Nanobody changes against a bacterial DUF1330 domain-containing protein

Target, the DUF1330 domain-containing protein: MTALIVIELTVKNGDKLKEYSAQTPAILKKFNGELLIKGKTSQLHDSANLSPAYDTMVVFQFPSKEDASAWYNSPEYQELLGLRDEAMSSTFKLLA

Starting nanobody: EVQLVESGGGLVQAGGSLRLSCVASGIDLSLFQTAWYRQPPGNERDWVATIFKEVTEYADSVKGRFTVSRDNAKNTLYLQMNSLEPEDTATYYCWDDWYEIWGQGTLVTVSS

Computed backbone of the complex, before any changes:
């Protein structure tokens, strides 16, 4: 079953984001992931005013939930978490 | 290192054709949205055409005259420009949306 990783983010540091983004495509490809969509978001509704003001969404598609989990938990990706968190404020959700 | 290098620009008479190339290194162009933009002299960059996966889109001013395509084996993006007009004169840039990078550009001059 195809699985998606849904990411919402706002950039904190553009230079750190470029450094992070240069490394992620090779890791994504290793786990058979691919970009499904990237775009800017506009808020249509937030009932409880709970969301951080994220302005960007990225969705990766994987052939399976297992591939998506293996990608996220891989040593290669996990080594990037420090850089990621300097670069952006974000949430990652698995939709399977 | 991710790089985009455009080529194929030059001087051409109105009604003529050119094919631009953008060779990518350090990135697989098939993974992300890539595009052609152009910057006429003294103006801002304007969107021309986009390709993502199998889907192409074009600015109204170039529909029917320009075709964007990609050769995955050569990791190269193309812009075929036919029926060129003087208003097509610009520096043409390749853009990758994921890395948010530009090539250095290739100049197209269309004379009447």
């Amino acid at each position: 079953m195809t699985a998606l990783i849904v990411i919402e983010l706002t950039v904190k540091n553009g230079d750190k984001l470029k450094e992070y983004s240069a490394q992620t495509p090779a890791i994504l490809k290793k786990f058979n992931g691919e970009l499904l969509i990237k775009g800017k978001t506009s808020q249509l509704h937030d009932s409880a005013n709970l969301s951080p003001a994220y302005d960007t969404m990225v969705v990766f598609q994987f052939p399976s939930k297992e591939d998506a989990s293996a990608w996220y938990n891989s040593p290669e990706y996990q080594e990037l978490l420090g850089l990621r968190d300097e670069a952006m404020s974000s949430t990652f959700k698995l939709l399977a | 290192e991710v790089q985009l290098v455009e080529s194929g620009g030059g001087l051409v008479q109105a009604g003529g054709s050119l094919r631009l190339s953008c060779v990518a290194s350090g990135i697989d162009l098939s993974l992300f949205q890539t595009a052609w933009y152009r910057q006429p002299p003294g103006n801002e960059r304007d969107w021309v055409a986009t390709i993502f996966k199998e889907v192409t889109e074009y600015a109204d001013s170039v529909k029917g005259r320009f075709t964007v395509s990609r050769d995955n084996a050569k990791n190269t993006l193309y812009l075929q420009m036919n029926s060129l007009e003087p208003e097509d004169t610009a520096t043409y840039y390749c853009w990758d949306d994921w890395y948010e990078i530009w090539g250095q550009g290739t100049l197209v001059t269309v004379s009447s």

The site spanned a helical stretch of the target, including S21, A22 and P25, and neighbouring strands carrying L35, L36, K38, V58 and F60. It offered mostly nonpolar surface, along with charged side chains and accessible backbone. The binder met it with all three loops, including F32 in CDR1, F52 and K53 in CDR2, and D97 through E100 in CDR3. Numbering is sequential along each chain and follows no antibody scheme.

All structures and binding outcomes were computed, and none was tested experimentally. Each candidate was built from and compared with the working design, the best one up to that point.

Candidate 1. L31D, F52V and D97W: predicted binding deteriorated sharply against the starting design. Binder L31 had grazed target P25 and L35, F52 had rested on target L35 and L36, and the D97 backbone had hydrogen-bonded to target K38. The variant could not be placed reliably. Lost aromatic packing, new charge and added bulk were all plausible causes.

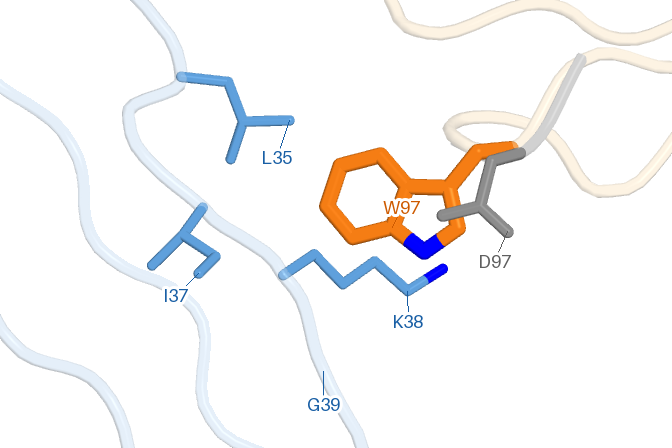
D97W overlaid on the earlier pose near target L35, I37, K38 and G39, with the old side chain gray, the new one orange and target residues blue. Dashes in these pictures mark polar contacts in a single prediction; a bond that most other predictions lack is treated as absent in the text.

Candidate 2. Owing to W98F, Y99F and E100Q, the modelled complex weakened greatly. Binder W98 had packed against target S21, L35, K38, V58 and F60 and hydrogen-bonded to the S21 backbone. Beside it, Y99 had covered the target helix and E100 had paired with target K38. No dependable pose emerged. Phenylalanine lacks tryptophan's breadth and ring NH, which may have mattered, though that change was not isolated.

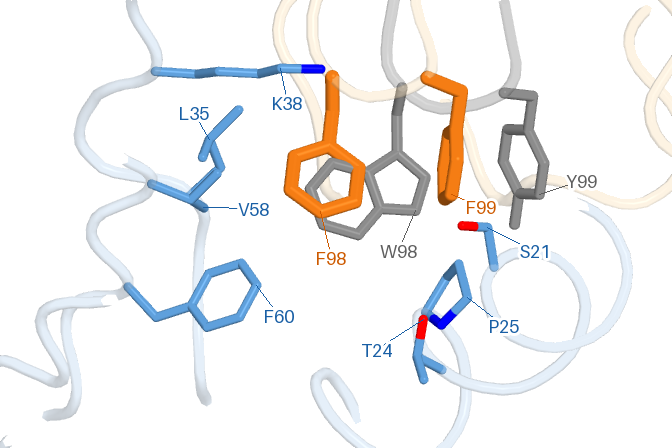
W98F and Y99F with target S21, T24, P25, L35, K38, V58 and F60.

Candidate 3. F52E, Y99E and E100P were worth a look, because they severely impaired predicted binding. Binder F52 had lain against target L35 and L36, and Y99 against target S21, A22 and P25. The new arrangement was uncertain. Carboxylates probably suited these largely nonpolar patches poorly, while proline removed the charge facing target K38 and may have strained CDR3.

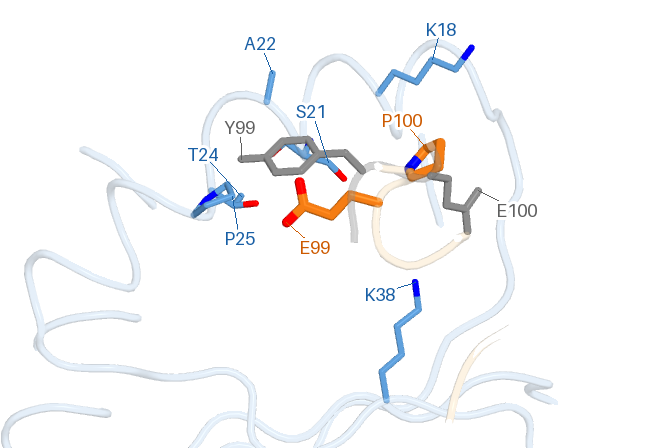
Y99E and E100P with target K18, S21, A22, P25 and K38.

Candidate 4. After L31A, predicted binding was better than that of the working design. Leucine at this CDR1 position had only brushed target P25 and L35, and alanine kept a light touch on L35. The larger side chain was apparently dispensable, although the contacts did not explain the gain. L31A was carried forward.

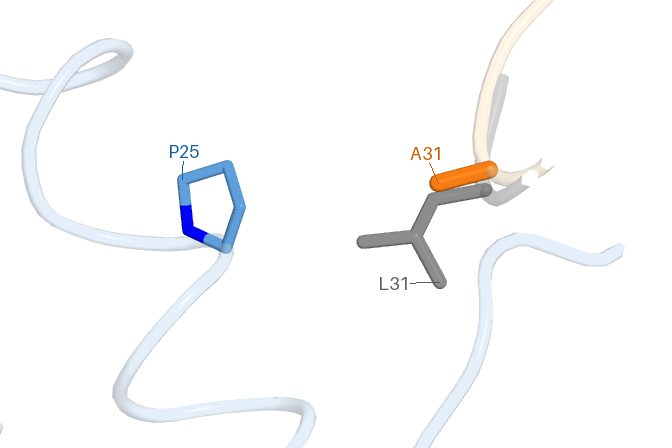
L31A beside target P25.

Candidate 5. When the binder took on D28Q, K53Y and E100Q, its expected engagement was badly impaired. In the working design, D28 no longer held its initial salt bridge to target K29, and E100 only skimmed target K18 and K38. Binder K53, however, had a salt bridge to target E34 and a hydrogen bond to the target L35 backbone. Losing that lysine was the likeliest cause, but there was no trustworthy pose to check.

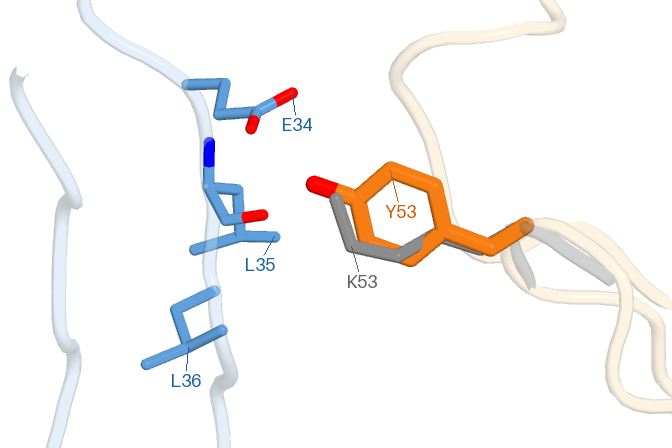
K53Y overlaid on the earlier pose, with target E34, L35 and L36.

Candidate 6. Introducing F32W gave a steep decline in predicted binding. Binder F32 had sat against target P25 and L35, between helix and strand, and the tryptophan variant found no settled placement. The larger ring may have been hard to accommodate in CDR1 as the loop then stood.

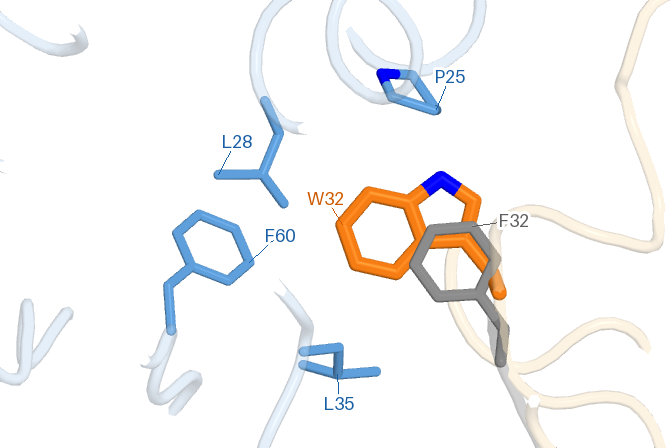
F32W with target P25, L28, L35 and F60.

Candidate 7. E100Q: predicted binding improved over the working design. Glutamate and glutamine both made only glancing contact with target K18 and K38, so the contacts offered no clear reason. Despite the nearby lysines, this CDR3 position apparently did not need a negative charge. E100Q was kept.

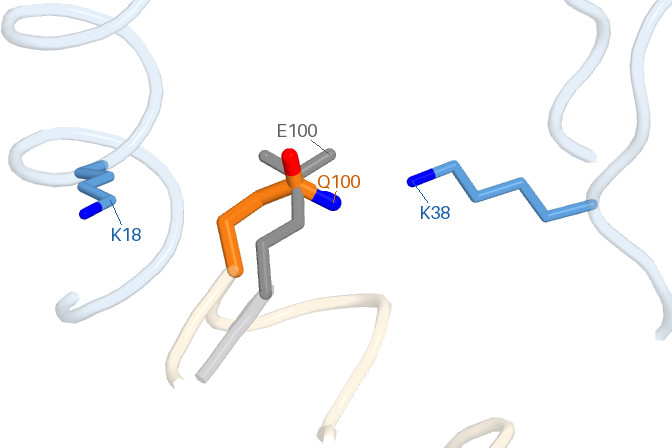
E100Q with target K18 and K38.

Candidate 8. Owing to D28E, A31P and F32W, the modelled complex strengthened. Binder E28 just reached target K29, P31 kept alanine's light contact with target L35, and W32 lay on target P25 and L35 as phenylalanine had. In CDR3, the W98 backbone gained a hydrogen bond to target S21, and Q100 gained packing against target L17. Since F32W alone had fared badly, its companions probably helped accommodate it, perhaps through proline shaping the loop. All three were kept.

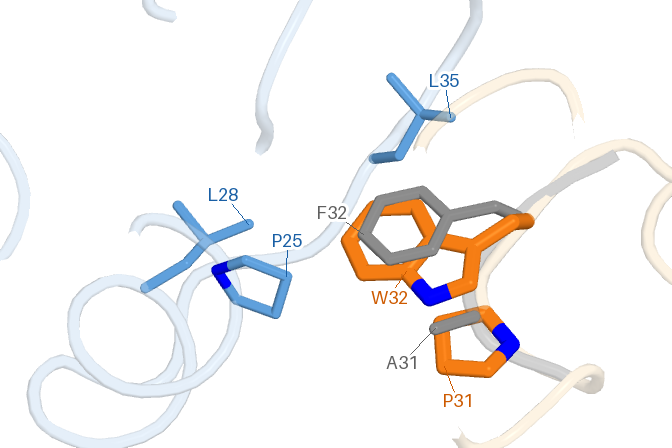
F32W and A31P with target P25, L28 and L35.

Candidate 9. Q33N was of interest because it greatly reduced predicted binding. Binder Q33 had made only marginal contact with target K38, and shortening it by a methylene left the complex without a reliable pose. So faint a contact did not account for the size of the loss.

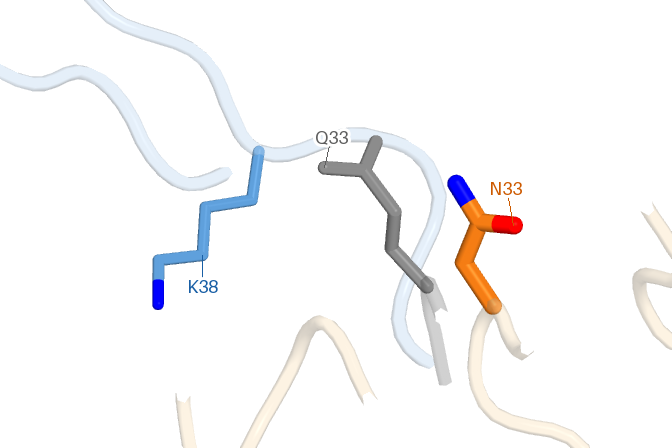
Q33N beside target K38.

Candidate 10. After Q33N, V55R and Q100L, computed binding was better than that of the working design. Binder N33 hydrogen-bonded to the backbone of target K38, a residue Q33 had only grazed. L100 took over glutamine's packing on target L17 and K18, where leucine plausibly suited another leucine and a lysine's aliphatic stem. Binder position 55 made no lasting contact before or after, and W98 lost its packing on target L35. Q33N had been harmful alone, so its effect appeared to depend on its companions. All three were carried forward.

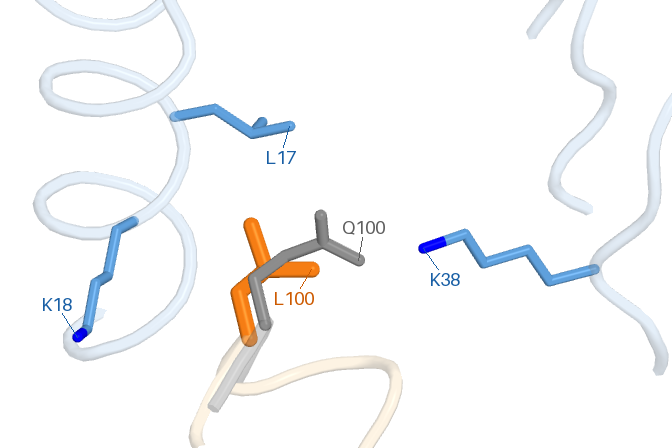
Q100L with target L17, K18 and K38.

Candidate 11. When the binder took on W32E, W98Y and Y99F, its predicted engagement fell drastically. W32 had covered target P25 and L35, and Y99 target A22 and P25. Binder W98 had reached target V58 and F60 while hydrogen-bonding to S21 and T24 on the helix. No convincing pose remained. Charge on a nonpolar patch, a smaller central ring and a missing hydroxyl could each have contributed.

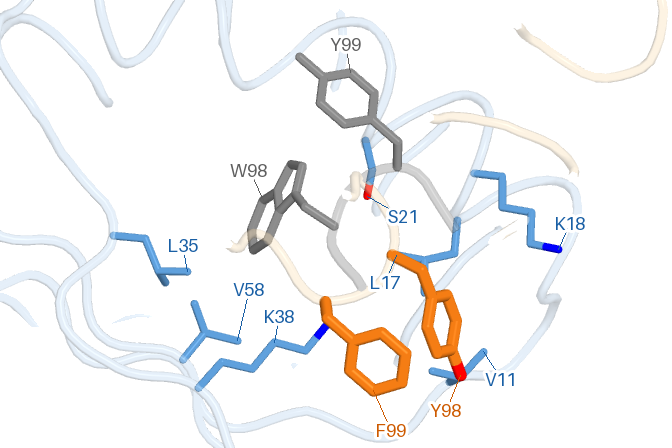
W98Y and Y99F with target V11, L17, K18, S21, L35, K38 and V58.

Candidate 12. Introducing Y99F alone brought a large decline in predicted binding. Binder Y99 had rested on target A22 and P25, and without its hydroxyl the binder could not be positioned with confidence. No hydrogen bond from that group to the target had been seen, so the contacts left the loss unexplained.

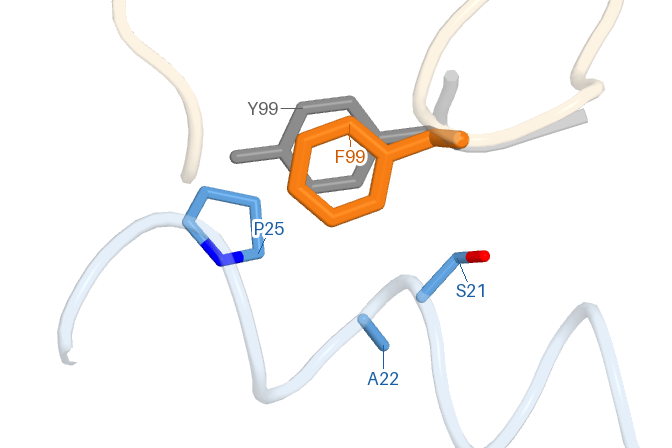
Y99F with target S21, A22 and P25.

Candidate 13. D97L: modelled binding deteriorated markedly against the working design. By this stage binder D97 held target K38 through a salt bridge as well as its backbone hydrogen bond. The leucine variant had no well-defined pose. Leucine branches like aspartate but cannot pair with lysine, which suggested that the carboxylate mattered.

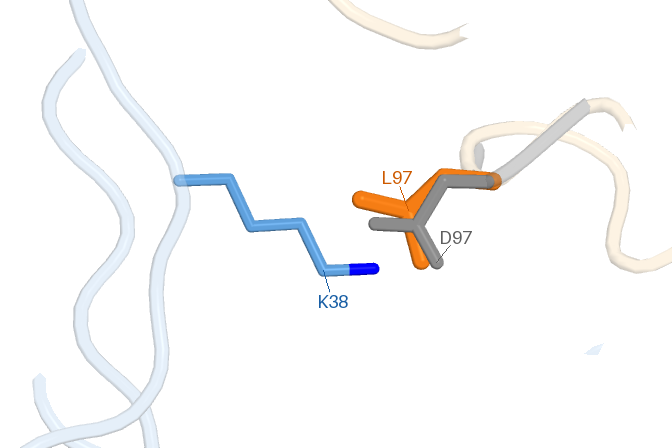
D97L overlaid on the earlier pose, beside target K38.

Candidate 14. Owing to F52T, the predicted complex became much weaker. Binder F52 had spread across target L35, L36 and I37, and with threonine the placement was unresolved. A short, partly polar side chain probably could not cover this hydrophobic stretch of strand.

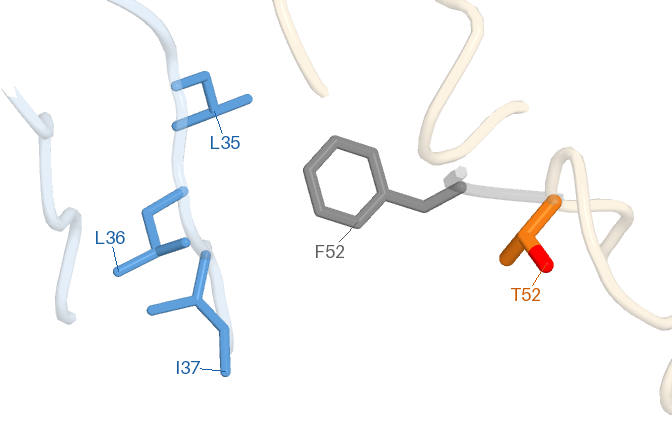
F52T with target L35, L36 and I37.

Candidate 15. W32F, R55V and L100Y merited attention because they strongly impaired predicted binding. Binder F32 still met target P25 and L35, Y100 still met target L17 and K18, and position 55 remained without steady contact. Elsewhere, binder W98 regained packing on target L35, while N33 lost its hydrogen bond to the target K38 backbone. That loss may have contributed, but it could not be traced to one change.

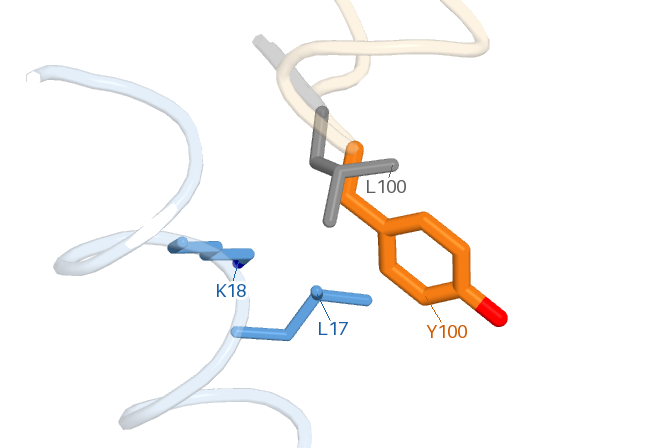
L100Y with target L17 and K18.

Candidate 16. After F52M, D97E and L100W, expected binding was far worse than that of the working design. The changes removed the ring lying on target L35 through I37, lengthened the acid paired with target K38, and enlarged the side chain against target L17 and K18. No credible pose resulted. Because charge and broadly nonpolar character were preserved, a mismatch in shape seemed likely.

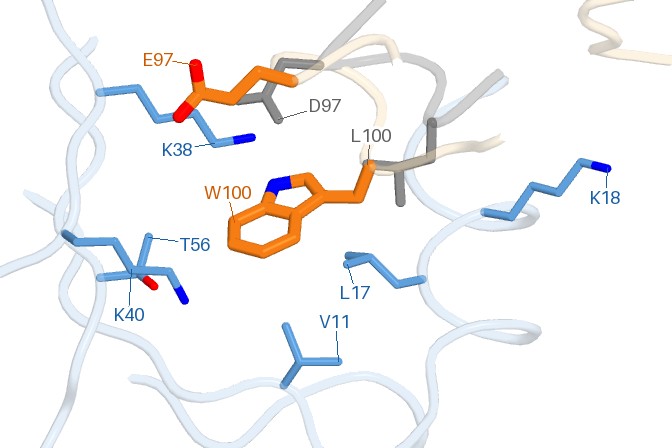
L100W and D97E with target V11, L17, K18, K38, K40 and T56.

Candidate 17. When the binder took on P31W, N33D and D97E, its modelled engagement was severely impaired. P31 had lightly touched target L35, while binder N33 and D97 had both held target K38. The new contacts could not be established. Aspartate lacks asparagine's side-chain hydrogen-bond donor, glutamate may have misplaced the charge, and losing proline may have loosened CDR1.

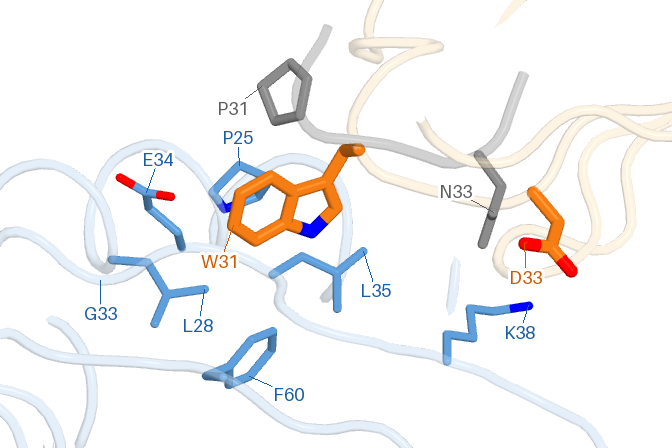
P31W and N33D with target P25, L28, E34, L35, K38 and F60.

Candidate 18. Introducing N33L, W98Q and L100Q produced a large drop in predicted binding. The binder adopted a different pose. Its residue 33 moved from target K38 to A70, residue 100 left target L17 and K18 to graze N73, and Q98 made no consistent contact. Losing the indole that had bridged helix and strands was a plausible cause, though it was not tested alone.

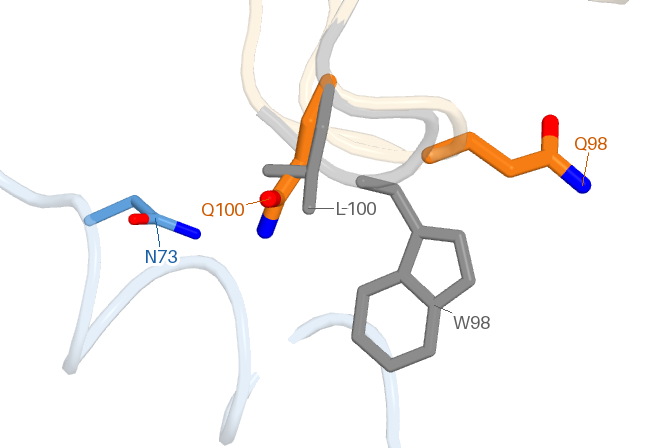
W98Q and L100Q near target N73, with the old binder overlaid on the new pose.

Candidate 19. N33Q, F52L and D97T: predicted binding fell far below that of the working design. Binder N33 and D97 had engaged the backbone and charge of target K38, and F52 had covered target L35 through I37. The variant gave no secure pose. A longer amide, a smaller hydrophobe and a neutral residue in place of the acid may together have loosened the hold on this strand.

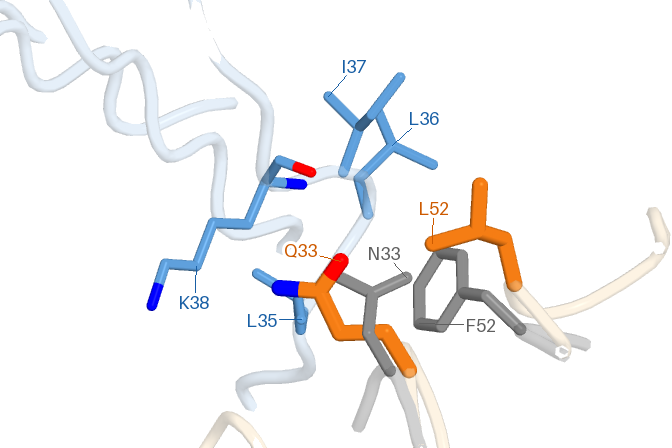
F52L and N33Q overlaid on the earlier pose, with target L35, L36, I37 and K38.

The best design overall was candidate 10, predicted to bind far better than the start and modelled with a confident interface. It carried D28E, L31P, F32W, Q33N, V55R and E100L.

Final nanobody: EVQLVESGGGLVQAGGSLRLSCVASGIELSPWNTAWYRQPPGNERDWVATIFKERTEYADSVKGRFTVSRDNAKNTLYLQMNSLEPEDTATYYCWDDWYLIWGQGTLVTVSS

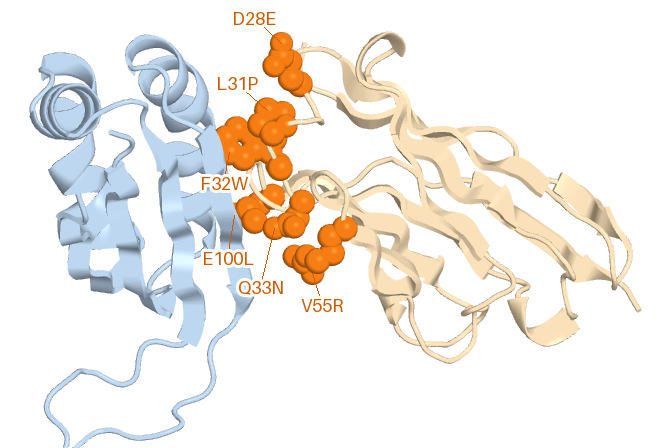
The whole final complex, with the target pale blue, the binder pale orange and side chains that differ from the start as orange spheres.

Against this target, the predictions favored an interface centred on binder W98, packing toward target V58 and F60 and hydrogen-bonding to target S21 and T24, although its replacements were only tried alongside other changes. Single changes supported tyrosine at binder 99 against target A22 and P25, phenylalanine at 52 across target L35 through I37, and aspartate at 97 beside target K38. Binder K53 supplied a hydrogen bond to the target L35 backbone. At binder 100, the favored side chains were neutral and medium-sized, with leucine against target L17 and K18 in the best design.

In CDR1 the predictions favored combinations. W32 on target P25 and L35 was accepted together with E28 and P31, and N33 on the target K38 backbone together with R55 and L100, yet each was harmful when introduced alone. The designs to avoid, by these predictions, were those that shrank or charged the aromatic contacts, removed the Y99 hydroxyl, replaced D97, or included a bulky ring at binder position 100.